The target here is a bacterial PilT protein domain protein; domains of this family, often called PIN domains, are typically nucleases. The binder is a nanobody, a single antibody domain that usually grips its target with three loops, CDR1, CDR2 and CDR3. Its residues are numbered straight along the chain, not by an antibody scheme.

Target sequence: MESMIAIDTNIIVRFITKDDELQYQQSLELFKNKNIFIPDTVILECEWVLRFAYKFKPLEICQAFRKVFGLPNVYLTN

Starting nanobody: QVQLVETGGGLVQPGGSLRLSCTASGFTSSNKPSTWYRQAPGKQRELVAVISSSDGSTNYTDSVRGRFTISRDNTKNMVYLQMNSLKPEDTAVYYCNVSLNDSWGQGTQVTVSS

Co-folded model of the target and the binder:
Amino acid sequence: MESMIAIDTNIIVRFITKDDELQYQQSLELFKNKNIFIPDTVILECEWVLRFAYKFKPLEICQAFRKVFGLPNVYLTN
Amino acid sequence: QVQLVETGGGLVQPGGSLRLSCTASGFTSSNKPSTWYRQAPGKQRELVAVISSSDGSTNYTDSVRGRFTISRDNTKNMVYLQMNSLKPEDTAVYYCNVSLNDSWGQGTQVTVSS
């Protein structure tokens, strides 16, 4: 098994929002090439940032999370 | 390369006030949100405040709502956190973040102690 990394809120937000193309491509490479652990606190931070900082609607947040958490190399906490 | 420098921390008595500043260089932050986080010893980092890039609206974690105010000066690439009615529970290292930043600054220590 390749090494697992815990990722930060900013990496997830860049991946979802694509608000900078270079940073998006960097985050995409992590999601493609690494086993990714997402802590509960990071999930809560992401929802907060997407809703209040980027003004995502609840459905948009759900859709974004479904895409990220549905990846085979992404692992969530209990 | 983006550089973040947090300043304004210090030792203060309960009930006191501090104003934190964050200077960002190496990019414009006018179209990106800005956030403040904090991390107390032995605890996980927590999000404290956010200011939206789109409409300038703000939001806060419940423990600081009504006491802390985030603001931004896009012409100076500065983000501020005004902290009033400080409590011992606010003791932490405070970090600013703009959404384009791959790294964190050194932070600024806030200690609230009698």
């Amino acid at each position: 098994m390749e090494s697992m990394i815990a990722i930060d809120t900013n990496i997830i937000v860049r991946f979802i929002t694509k608000d900078d193309e270079l940073q998006y491509q960097q985050s995409l490479e992590l999601f493609k090439n690494k086993n990714i652990f997402i802590p509960d606190t990071v999930i809560l931070e992401c929802e907060w940032v997407l809703r209040f900082a980027y003004k995502f609607k609840p459905l948009e947040i759900c859709q974004a999370f479904r895409k990220v958490f549905g990846l085979p190399n992404v692992y969530l906490t209990n | 390369q983006v550089q973040l420098v947090e300043t304004g921390g210090g030792l203060v008595q309960p009930g006191g006030s501090l104003r934190l500043s964050c200077t960002a260089s190496g990019f414009t932050s006018s179209n990106k949100p800005s956030t403040w986080y904090r991390q107390a010893p032995g605890k996980q980092r927590e999000l404290v405040a956010v200011i939206s890039s789109s409409d300038g609206s703000t939001n806060y974690t419940d423990s600081v709502r009504g006491r802390f105010t985030i603001s931004r000066d896009n012409t100076k690439n500065m983000v501020y956190l005004q902290m009033n009615s400080l409590k011992p529970e606010d003791t932490a290292v405070y970090y600013c973040n703009v959404s384009l930043n791959d790294s964190w600054g050194q932070g600024t220590q806030v200690t609230v102690s009698s």

Every structure and every verdict on binding below is a computed prediction, and none has been tested at the bench.

In its modelled pose, the starting design lay across target helices and a nearby loop. From CDR1, the binder's Lys32 rested on the target's Asp19, and Pro33 on Ala53 and Tyr54. In the framework, Arg45 formed salt bridges with the target's Asp8 and Glu45, Leu47 sat against Glu45 and Trp48, and Trp104 hydrogen-bonded to Asp8. In CDR2, Val50 met Trp48 and Ala53, Ser52 hydrogen-bonded to the backbone of Ala53, Asp55 paired with the target's Lys55, Ser57 hydrogen-bonded to that same lysine, and Asn59 covered Trp48 and Phe52. In CDR3, the backbone of Ser99 hydrogen-bonded to Arg14, and Asp102 formed a salt bridge with it.

The first mutant carried two replacements, proline 33 to alanine in CDR1 and threonine 58 to tryptophan in CDR2. With both in place, the overall complex was predicted to be much more tightly bound, so this mutant became the incumbent. The binder shifted: Ala33 now met Phe52 and Ala53, and Trp58 lightly touched Phe52, where Thr58 had no steady contact. Thr35 reached Trp48, Tyr37 hydrogen-bonded to Glu45, and Leu47 added Leu44. In exchange, the contacts of Lys32 with Asp19, Arg45 with Asp8 and Val50 with Ala53 were lost. The smaller alanine may have let CDR1 settle differently, but the two replacements were not separated.

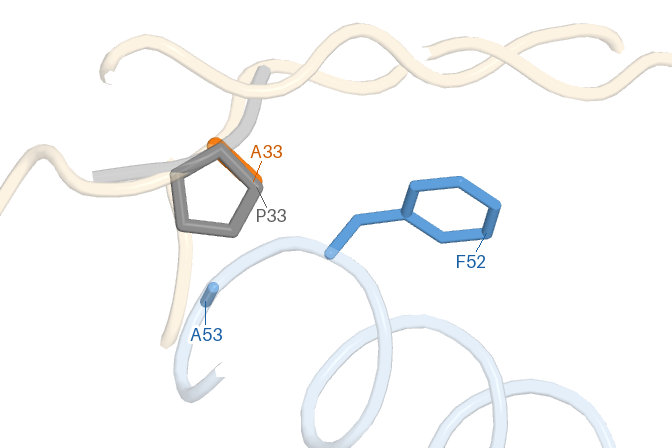
Proline 33 to alanine near the target's Phe52 and Ala53, with the old binder laid onto the new pose; the old side chain is gray, the new one orange and the target blue. Dashes in these pictures mark polar contacts in a single prediction; a bond that most other predictions lack is treated as absent in the text.

The next mutant had a single replacement, serine 57 to glycine, in CDR2. Binding by this variant was predicted to trail the incumbent's by a wide margin, and the incumbent stayed. Ser57 had rested on the target's Phe52 and hydrogen-bonded to Lys55. No reliable pose was predicted for the mutant, so its new contacts cannot be read. Glycine has no side chain with which to do either job, which probably explains much of the loss.

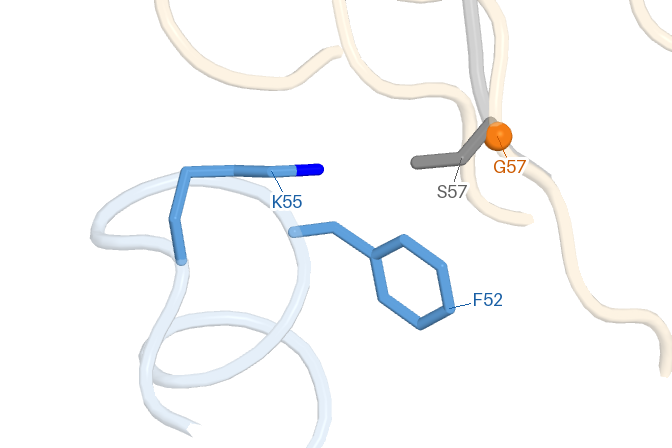
Serine 57 to glycine beside the target's Phe52 and Lys55, with the variant laid onto the earlier design's pose.

Three replacements followed together: valine 50 to tyrosine and tryptophan 58 to valine in CDR2, and serine 99 to phenylalanine in CDR3. Predicted binding went down, though not drastically, and the incumbent was kept. Tyr50 held the contacts of Val50 with Trp48 and Phe52, and Phe99 gained Trp48 and Val49. Elsewhere, Gln44 hydrogen-bonded to the target's Thr41 and Leu100 met Val49. But Val58 lost the light touch on Phe52, Ala33 came away from Phe52 and Ala53, and Thr35 from Trp48. The added aromatic bulk may have pushed CDR1 aside; which replacement was responsible is unknown.

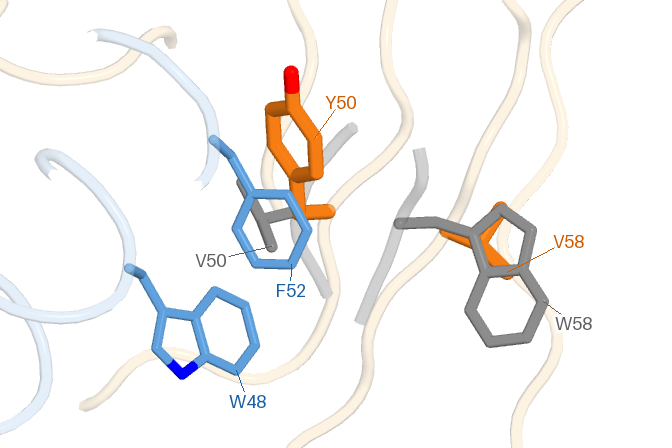
Valine 50 to tyrosine and tryptophan 58 to valine, near the target's Trp48 and Phe52.

Another mutant combined serine 34 to alanine in CDR1, asparagine 59 to glutamine in CDR2 and aspartate 102 to asparagine in CDR3. Together they were predicted to weaken binding severely, and the incumbent stood. Ser34 had no steady contact and Asp102 only grazed the target's Asn10, whereas Asn59 lay firmly on Trp48 and Phe52. The mutant's own pose was too uncertain to interpret. Glutamine is longer than asparagine and may have fitted poorly there, but three changes at once leave that unproven.

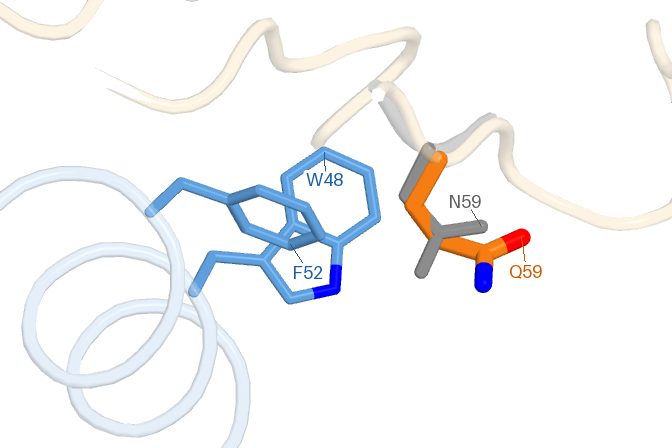
Asparagine 59 to glutamine by the target's Trp48 and Phe52, with the variant laid onto the earlier design's pose.

The next combination kept those replacements at 59 and 102 but left Ser34 alone, adding serine 57 to lysine in CDR2. Its computed affinity was annotated as a steep decline from the incumbent, which remained in place. At stake were Ser57's contacts with Phe52 and Lys55, Asn59's with Trp48 and Phe52, and Asp102's faint touch on Asn10. Again no trustworthy arrangement emerged. The longer glutamine is a possible culprit, but the blame cannot be divided.

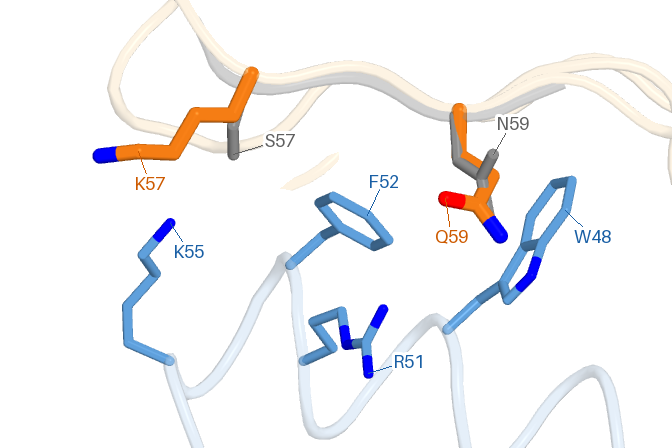
Asparagine 59 to glutamine and serine 57 to lysine, near the target's Trp48, Arg51, Phe52 and Lys55, with the variant laid onto the earlier design's pose.

In the mutant after that, Asn59 was untouched, and the replacements were serine 34 to alanine, serine 57 to lysine and aspartate 102 to asparagine. The predicted effect was strongly unfavorable for binding, and the incumbent carried on. Of the three original residues, only Ser57 had firm contacts, with Phe52 and Lys55. With the mutant's placement unresolved, the contacts do not show which change mattered.

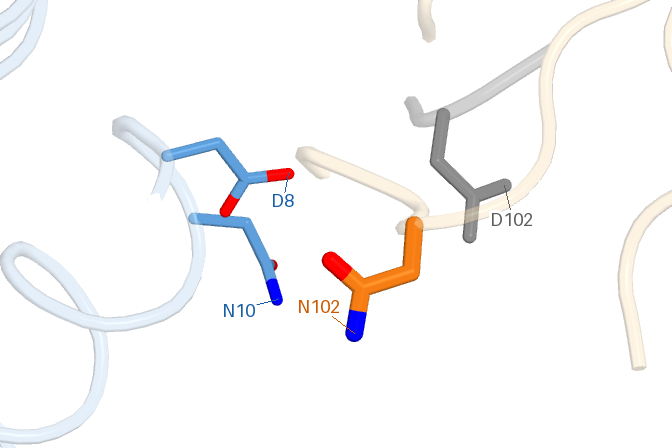
Aspartate 102 to asparagine, near the target's Asp8 and Asn10.

Then aspartate 55 in CDR2 was changed to tyrosine and leucine 100 in CDR3 to isoleucine. With this pair, the complex was predicted to be far more loosely bound, and the incumbent was retained. Asp55 had formed a salt bridge with the target's Lys55. Leu100 had hydrogen-bonded through its backbone to Asn10 while its side chain rested on Asn10, Val13 and Tyr54. The model could not settle on a pose for the mutant. Tyrosine lacks the negative charge that paired with Lys55, a likely cost, though the change at 100 may have contributed.

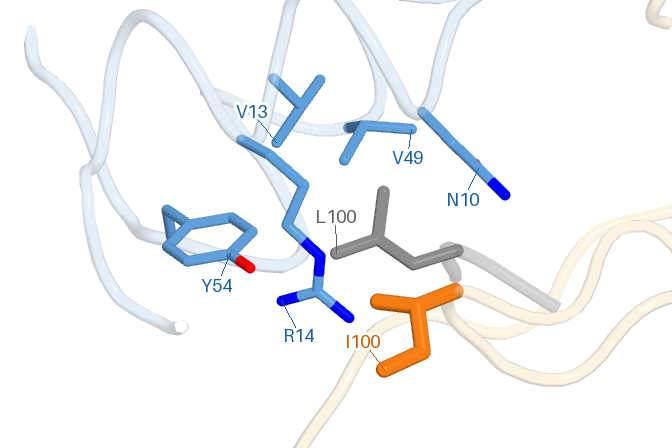
Leucine 100 to isoleucine among the target's Asn10, Val13, Arg14, Val49 and Tyr54, with the variant laid onto the earlier design's pose.

The following mutant joined aspartate 55 to isoleucine with serine 99 to phenylalanine and leucine 100 to isoleucine. Binding by this variant was predicted to fall far behind the incumbent's, which was kept. The salt bridge to Lys55 and Leu100's contacts with Asn10, Val13 and Tyr54 were both put at risk, while Ser99 had only skimmed Val49 and Ala53. No firm pose replaced them. Isoleucine, like tyrosine, cannot supply the charge Lys55 had been paired with, but the three changes were not tested apart.

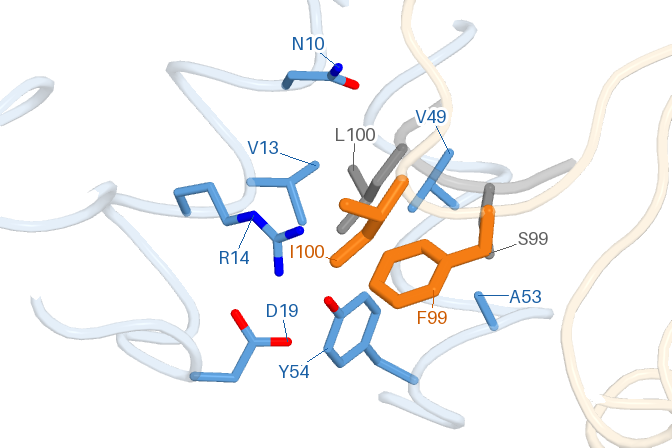
Leucine 100 to isoleucine and serine 99 to phenylalanine, near the target's Asn10, Val13, Val49 and Tyr54, with the variant laid onto the earlier design's pose.

Next came serine 54 to lysine in CDR2, with serine 99 to arginine and leucine 100 to glutamine in CDR3. Predicted binding went sharply down, and the incumbent did not change. Ser54 had brushed the target's Lys55 and Ser99 had lightly met Val49 and Ala53; Leu100 was the real anchor, on Asn10, Val13 and Tyr54. The mutant's contacts could not be assigned with confidence. Polar glutamine is a poorer match than leucine for the greasy Val13, a plausible but unisolated reason.

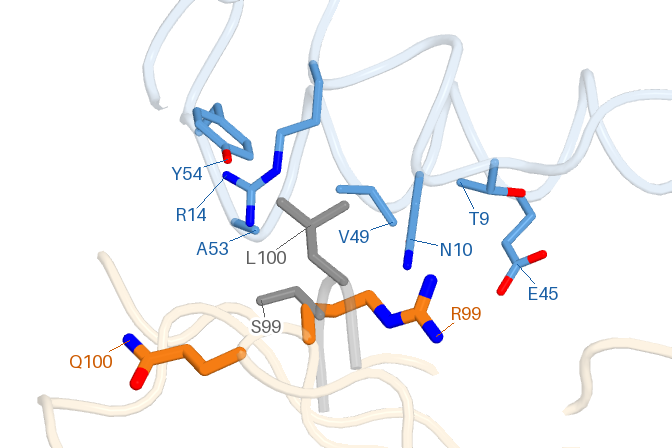
Leucine 100 to glutamine and serine 99 to arginine, near the target's Asn10, Arg14, Val49 and Tyr54, with the variant laid onto the earlier design's pose.

A double mutant paired serine 57 to lysine with asparagine 59 to glutamine, both in CDR2. The pair was predicted to weaken binding greatly, so the incumbent held. Both original residues rested on Phe52; Ser57 also hydrogen-bonded to Lys55, and Asn59 also covered Trp48. No clear pose was obtained. Asp102 was intact here, so replacing it was not needed for this pair to fail. Glutamine's extra length may again have hurt.

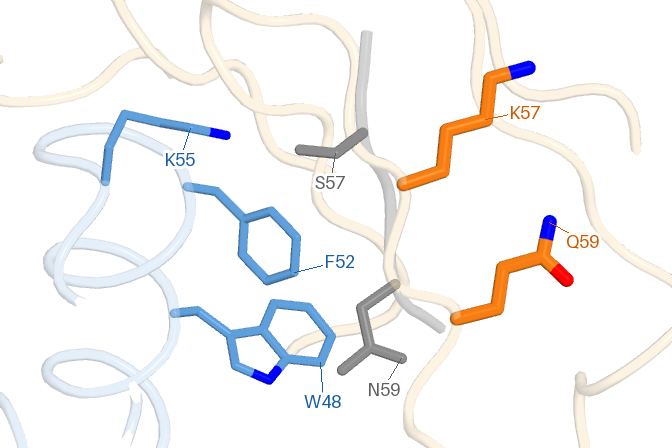
Asparagine 59 to glutamine and serine 57 to lysine, by the target's Trp48, Phe52 and Lys55, with the variant laid onto the earlier design's pose.

Aspartate 102 to asparagine was then made alone. Its computed affinity was annotated as a marked decline from the incumbent, which stayed. This time a pose was available, and it had moved. Asn102 left Asn10 for Ile11 and Gln23, with a backbone hydrogen bond to Gln23. Lys32 met Tyr54, and the backbones of Ser99 and Leu100 hydrogen-bonded to Arg14. Lost were Ala33 on Phe52, Thr35 on Trp48 and Tyr37's hydrogen bond to Glu45. The replacement removes a negative charge, but Asp102's slight contact does not explain so large a shift.

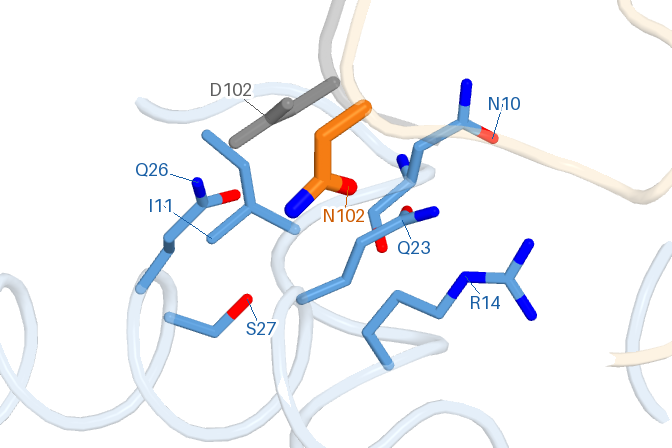
Aspartate 102 to asparagine near the target's Asn10, Ile11, Arg14 and Gln23, with the old binder laid onto the new pose.

The next mutant took alanine 33 to valine, valine 50 to tyrosine and serine 57 to tryptophan. The entry was predicted to be highly unfavorable for binding, and the incumbent was unchanged. All three original side chains touched Phe52; Ala33 also met Ala53, Val50 met Trp48, and Ser57 hydrogen-bonded to Lys55. No settled pose came out. Each replacement is bulkier than what it replaced, so crowding is a reasonable guess for the set as a whole.

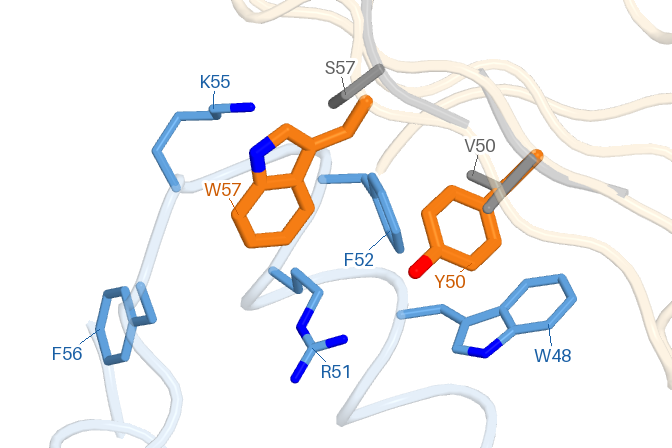
Serine 57 to tryptophan and valine 50 to tyrosine, near the target's Trp48, Phe52 and Lys55, with the variant laid onto the earlier design's pose.

Asparagine 101 to leucine, in CDR3, was tried by itself. With it, the complex was predicted to be more loosely bound, by a moderate step, and the incumbent remained. Asn101 had barely met the target's Asn10, and Leu101 had no steady contact. The larger change was next door: Leu100 gained Val49 but lost its backbone hydrogen bond to Asn10 and its packing there, and Thr35 left Trp48. Trading a polar side chain for a greasy one may have disturbed the loop.

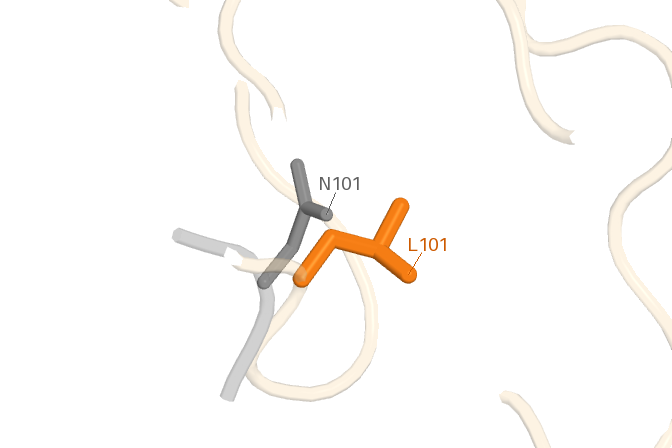
Asparagine 101 to leucine, with no target residue close enough to be drawn.

Threonine 35 to methionine in CDR1 was combined with serine 57 to lysine and aspartate 102 to asparagine. Binding by this variant was predicted to surpass the incumbent's, and all three replacements were carried forward. Met35 gave up Trp48 for a light touch on Val49. Lys57 kept Phe52 but not the hydrogen bond to Lys55, which Ser54 now made instead. Asn102 grazed Asp8 and Asn10, and Ser99 settled on Val49. Lysine's long carbon chain can lie against an aromatic ring, which may be why position 57 tolerated it. Asparagine 102 had failed alone, so its company evidently mattered, but the credit cannot be split.

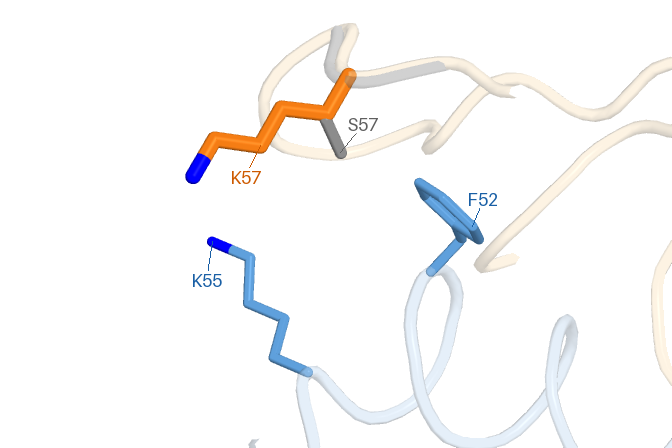
Serine 57 to lysine, near the target's Phe52 and Lys55.

On this new incumbent, alanine 33 was changed to tyrosine, tryptophan 58 to methionine and asparagine 59 to leucine. Predicted binding went steeply down, and the incumbent was kept. Ala33 had nestled on Phe52 and Ala53, Trp58 had touched Phe52 lightly, and Asn59 had covered Trp48 and Phe52. The mutant's pose was left undetermined. Tyrosine is far larger than alanine and may not have fitted, though the other two changes cannot be cleared.

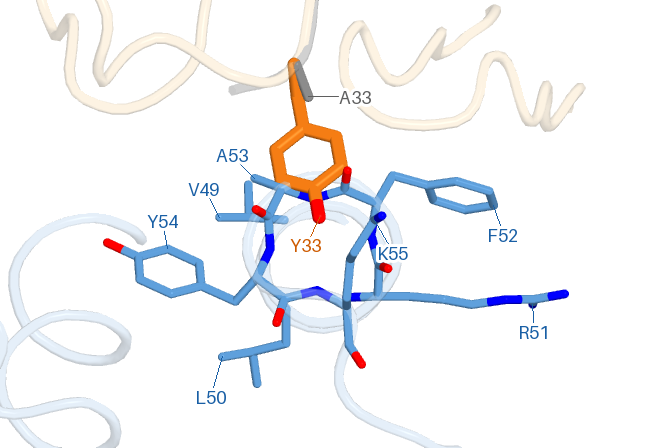
Alanine 33 to tyrosine among the target's Val49, Phe52, Ala53 and Tyr54, with the variant laid onto the earlier design's pose.

Serine 53 to leucine, a lone replacement in CDR2, came next. It was predicted to improve binding by a clear step, and it was carried forward. Neither Ser53 nor Leu53 had a steady contact with the target, and no other contact was seen to change. The contacts therefore do not explain the gain.

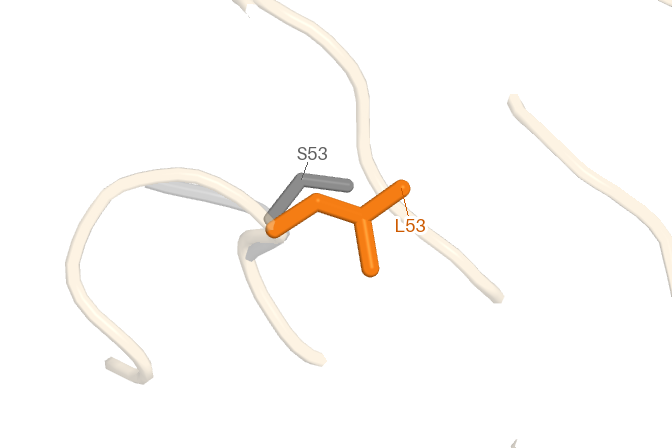
Serine 53 to leucine, with no target residue close enough to be drawn.

A further mutant combined alanine 33 to phenylalanine, serine 52 to leucine and leucine 100 to tyrosine. Its computed affinity was annotated as a severe decline from the incumbent, which stayed. Ala33 sat on Phe52 and Ala53; Ser52 hydrogen-bonded to the backbone of Phe52 and to Lys55; Leu100 held Asn10, Val13, Val49 and Tyr54. What took their place could not be predicted reliably. Leucine's side chain cannot form hydrogen bonds as serine's did, a probable part of the cost.

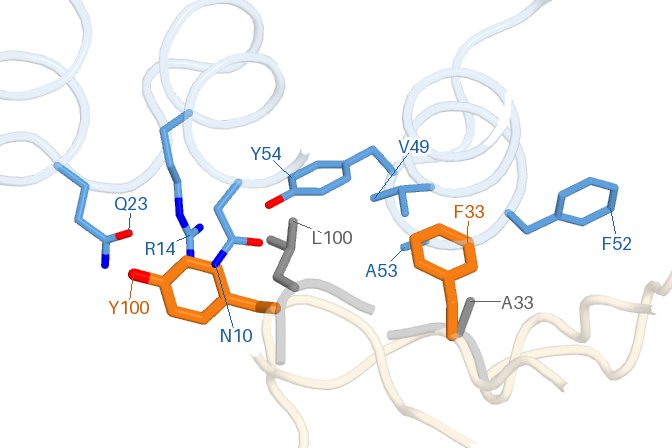
Leucine 100 to tyrosine and alanine 33 to phenylalanine, near the target's Asn10, Val49, Phe52 and Tyr54, with the variant laid onto the earlier design's pose.

The next mutant changed lysine 32 to isoleucine in CDR1, with lysine 57 to glycine and tryptophan 58 to threonine in CDR2. The predicted effect was deeply unfavorable for binding, and the incumbent was not displaced. Lys32 had skimmed Phe52 and Ala53, Lys57 had lain on Phe52, and Trp58 had touched it lightly. No dependable pose followed. Glycine again removed the side chain at 57, a likely contributor among three.

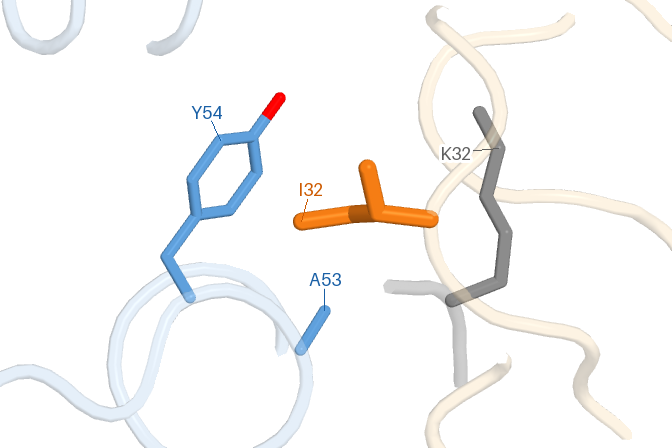
Lysine 32 to isoleucine, near the target's Ala53 and Tyr54.

The overall best was therefore the incumbent with leucine 53. It differs from the start by alanine 33, methionine 35, leucine 53, lysine 57, tryptophan 58 and asparagine 102, and it was predicted to bind far better than the starting design, through an interface modelled with moderate confidence.

Final nanobody: QVQLVETGGGLVQPGGSLRLSCTASGFTSSNKASMWYRQAPGKQRELVAVISLSDGKWNYTDSVRGRFTISRDNTKNMVYLQMNSLKPEDTAVYYCNVSLNNSWGQGTQVTVSS

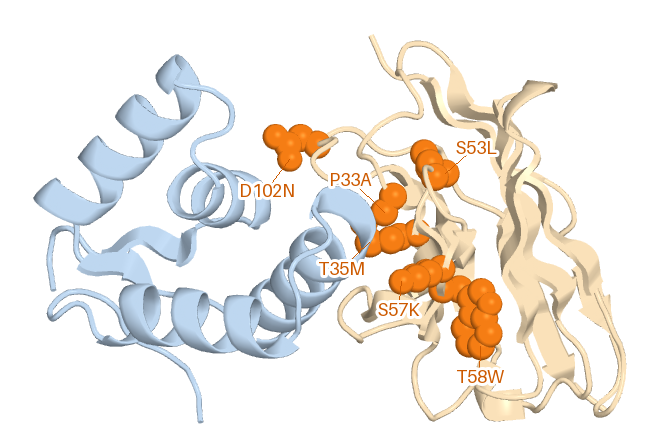
The whole final complex, with the target pale blue, the binder pale orange and the side chains that differ from the start shown as orange spheres.

What the predictions favor for this target is a binder that covers the greasy surface around Trp48, Val49 and Phe52 and makes polar contacts at its edges. Position 33 seems to want a small side chain: alanine sat on Phe52 and Ala53, while valine, tyrosine and phenylalanine all fell in combinations. Val50 and Leu47 cover Trp48, and tyrosine at 50 lost in both mutants that carried it, never alone. Asn59 is best left as it is, since glutamine and leucine lost every time, though always in company.

Near the target's Lys55, the predictions favor acidic Asp55 and the small, hydrogen-bonding Ser52 and Ser54. Position 57 needs a side chain that reaches Phe52: serine and lysine could serve, but glycine failed even alone. Tryptophan 58 is worth keeping, though its contact is slight and its replacements were never isolated. In CDR3, Leu100 fills the space by Asn10, Val13, Val49 and Tyr54, and isoleucine, glutamine and tyrosine there all lost in combinations. Asn101 is better not made greasy. Asparagine 102 depends on its surroundings, having lost alone but won alongside methionine 35 and lysine 57. Leucine 53 helped for reasons the contacts do not reveal. Above all, the predictions advise against adding bulk at 33, stripping the side chain from 57, or giving up the charge at 55, with the caution that only the glycine at 57 was tested by itself.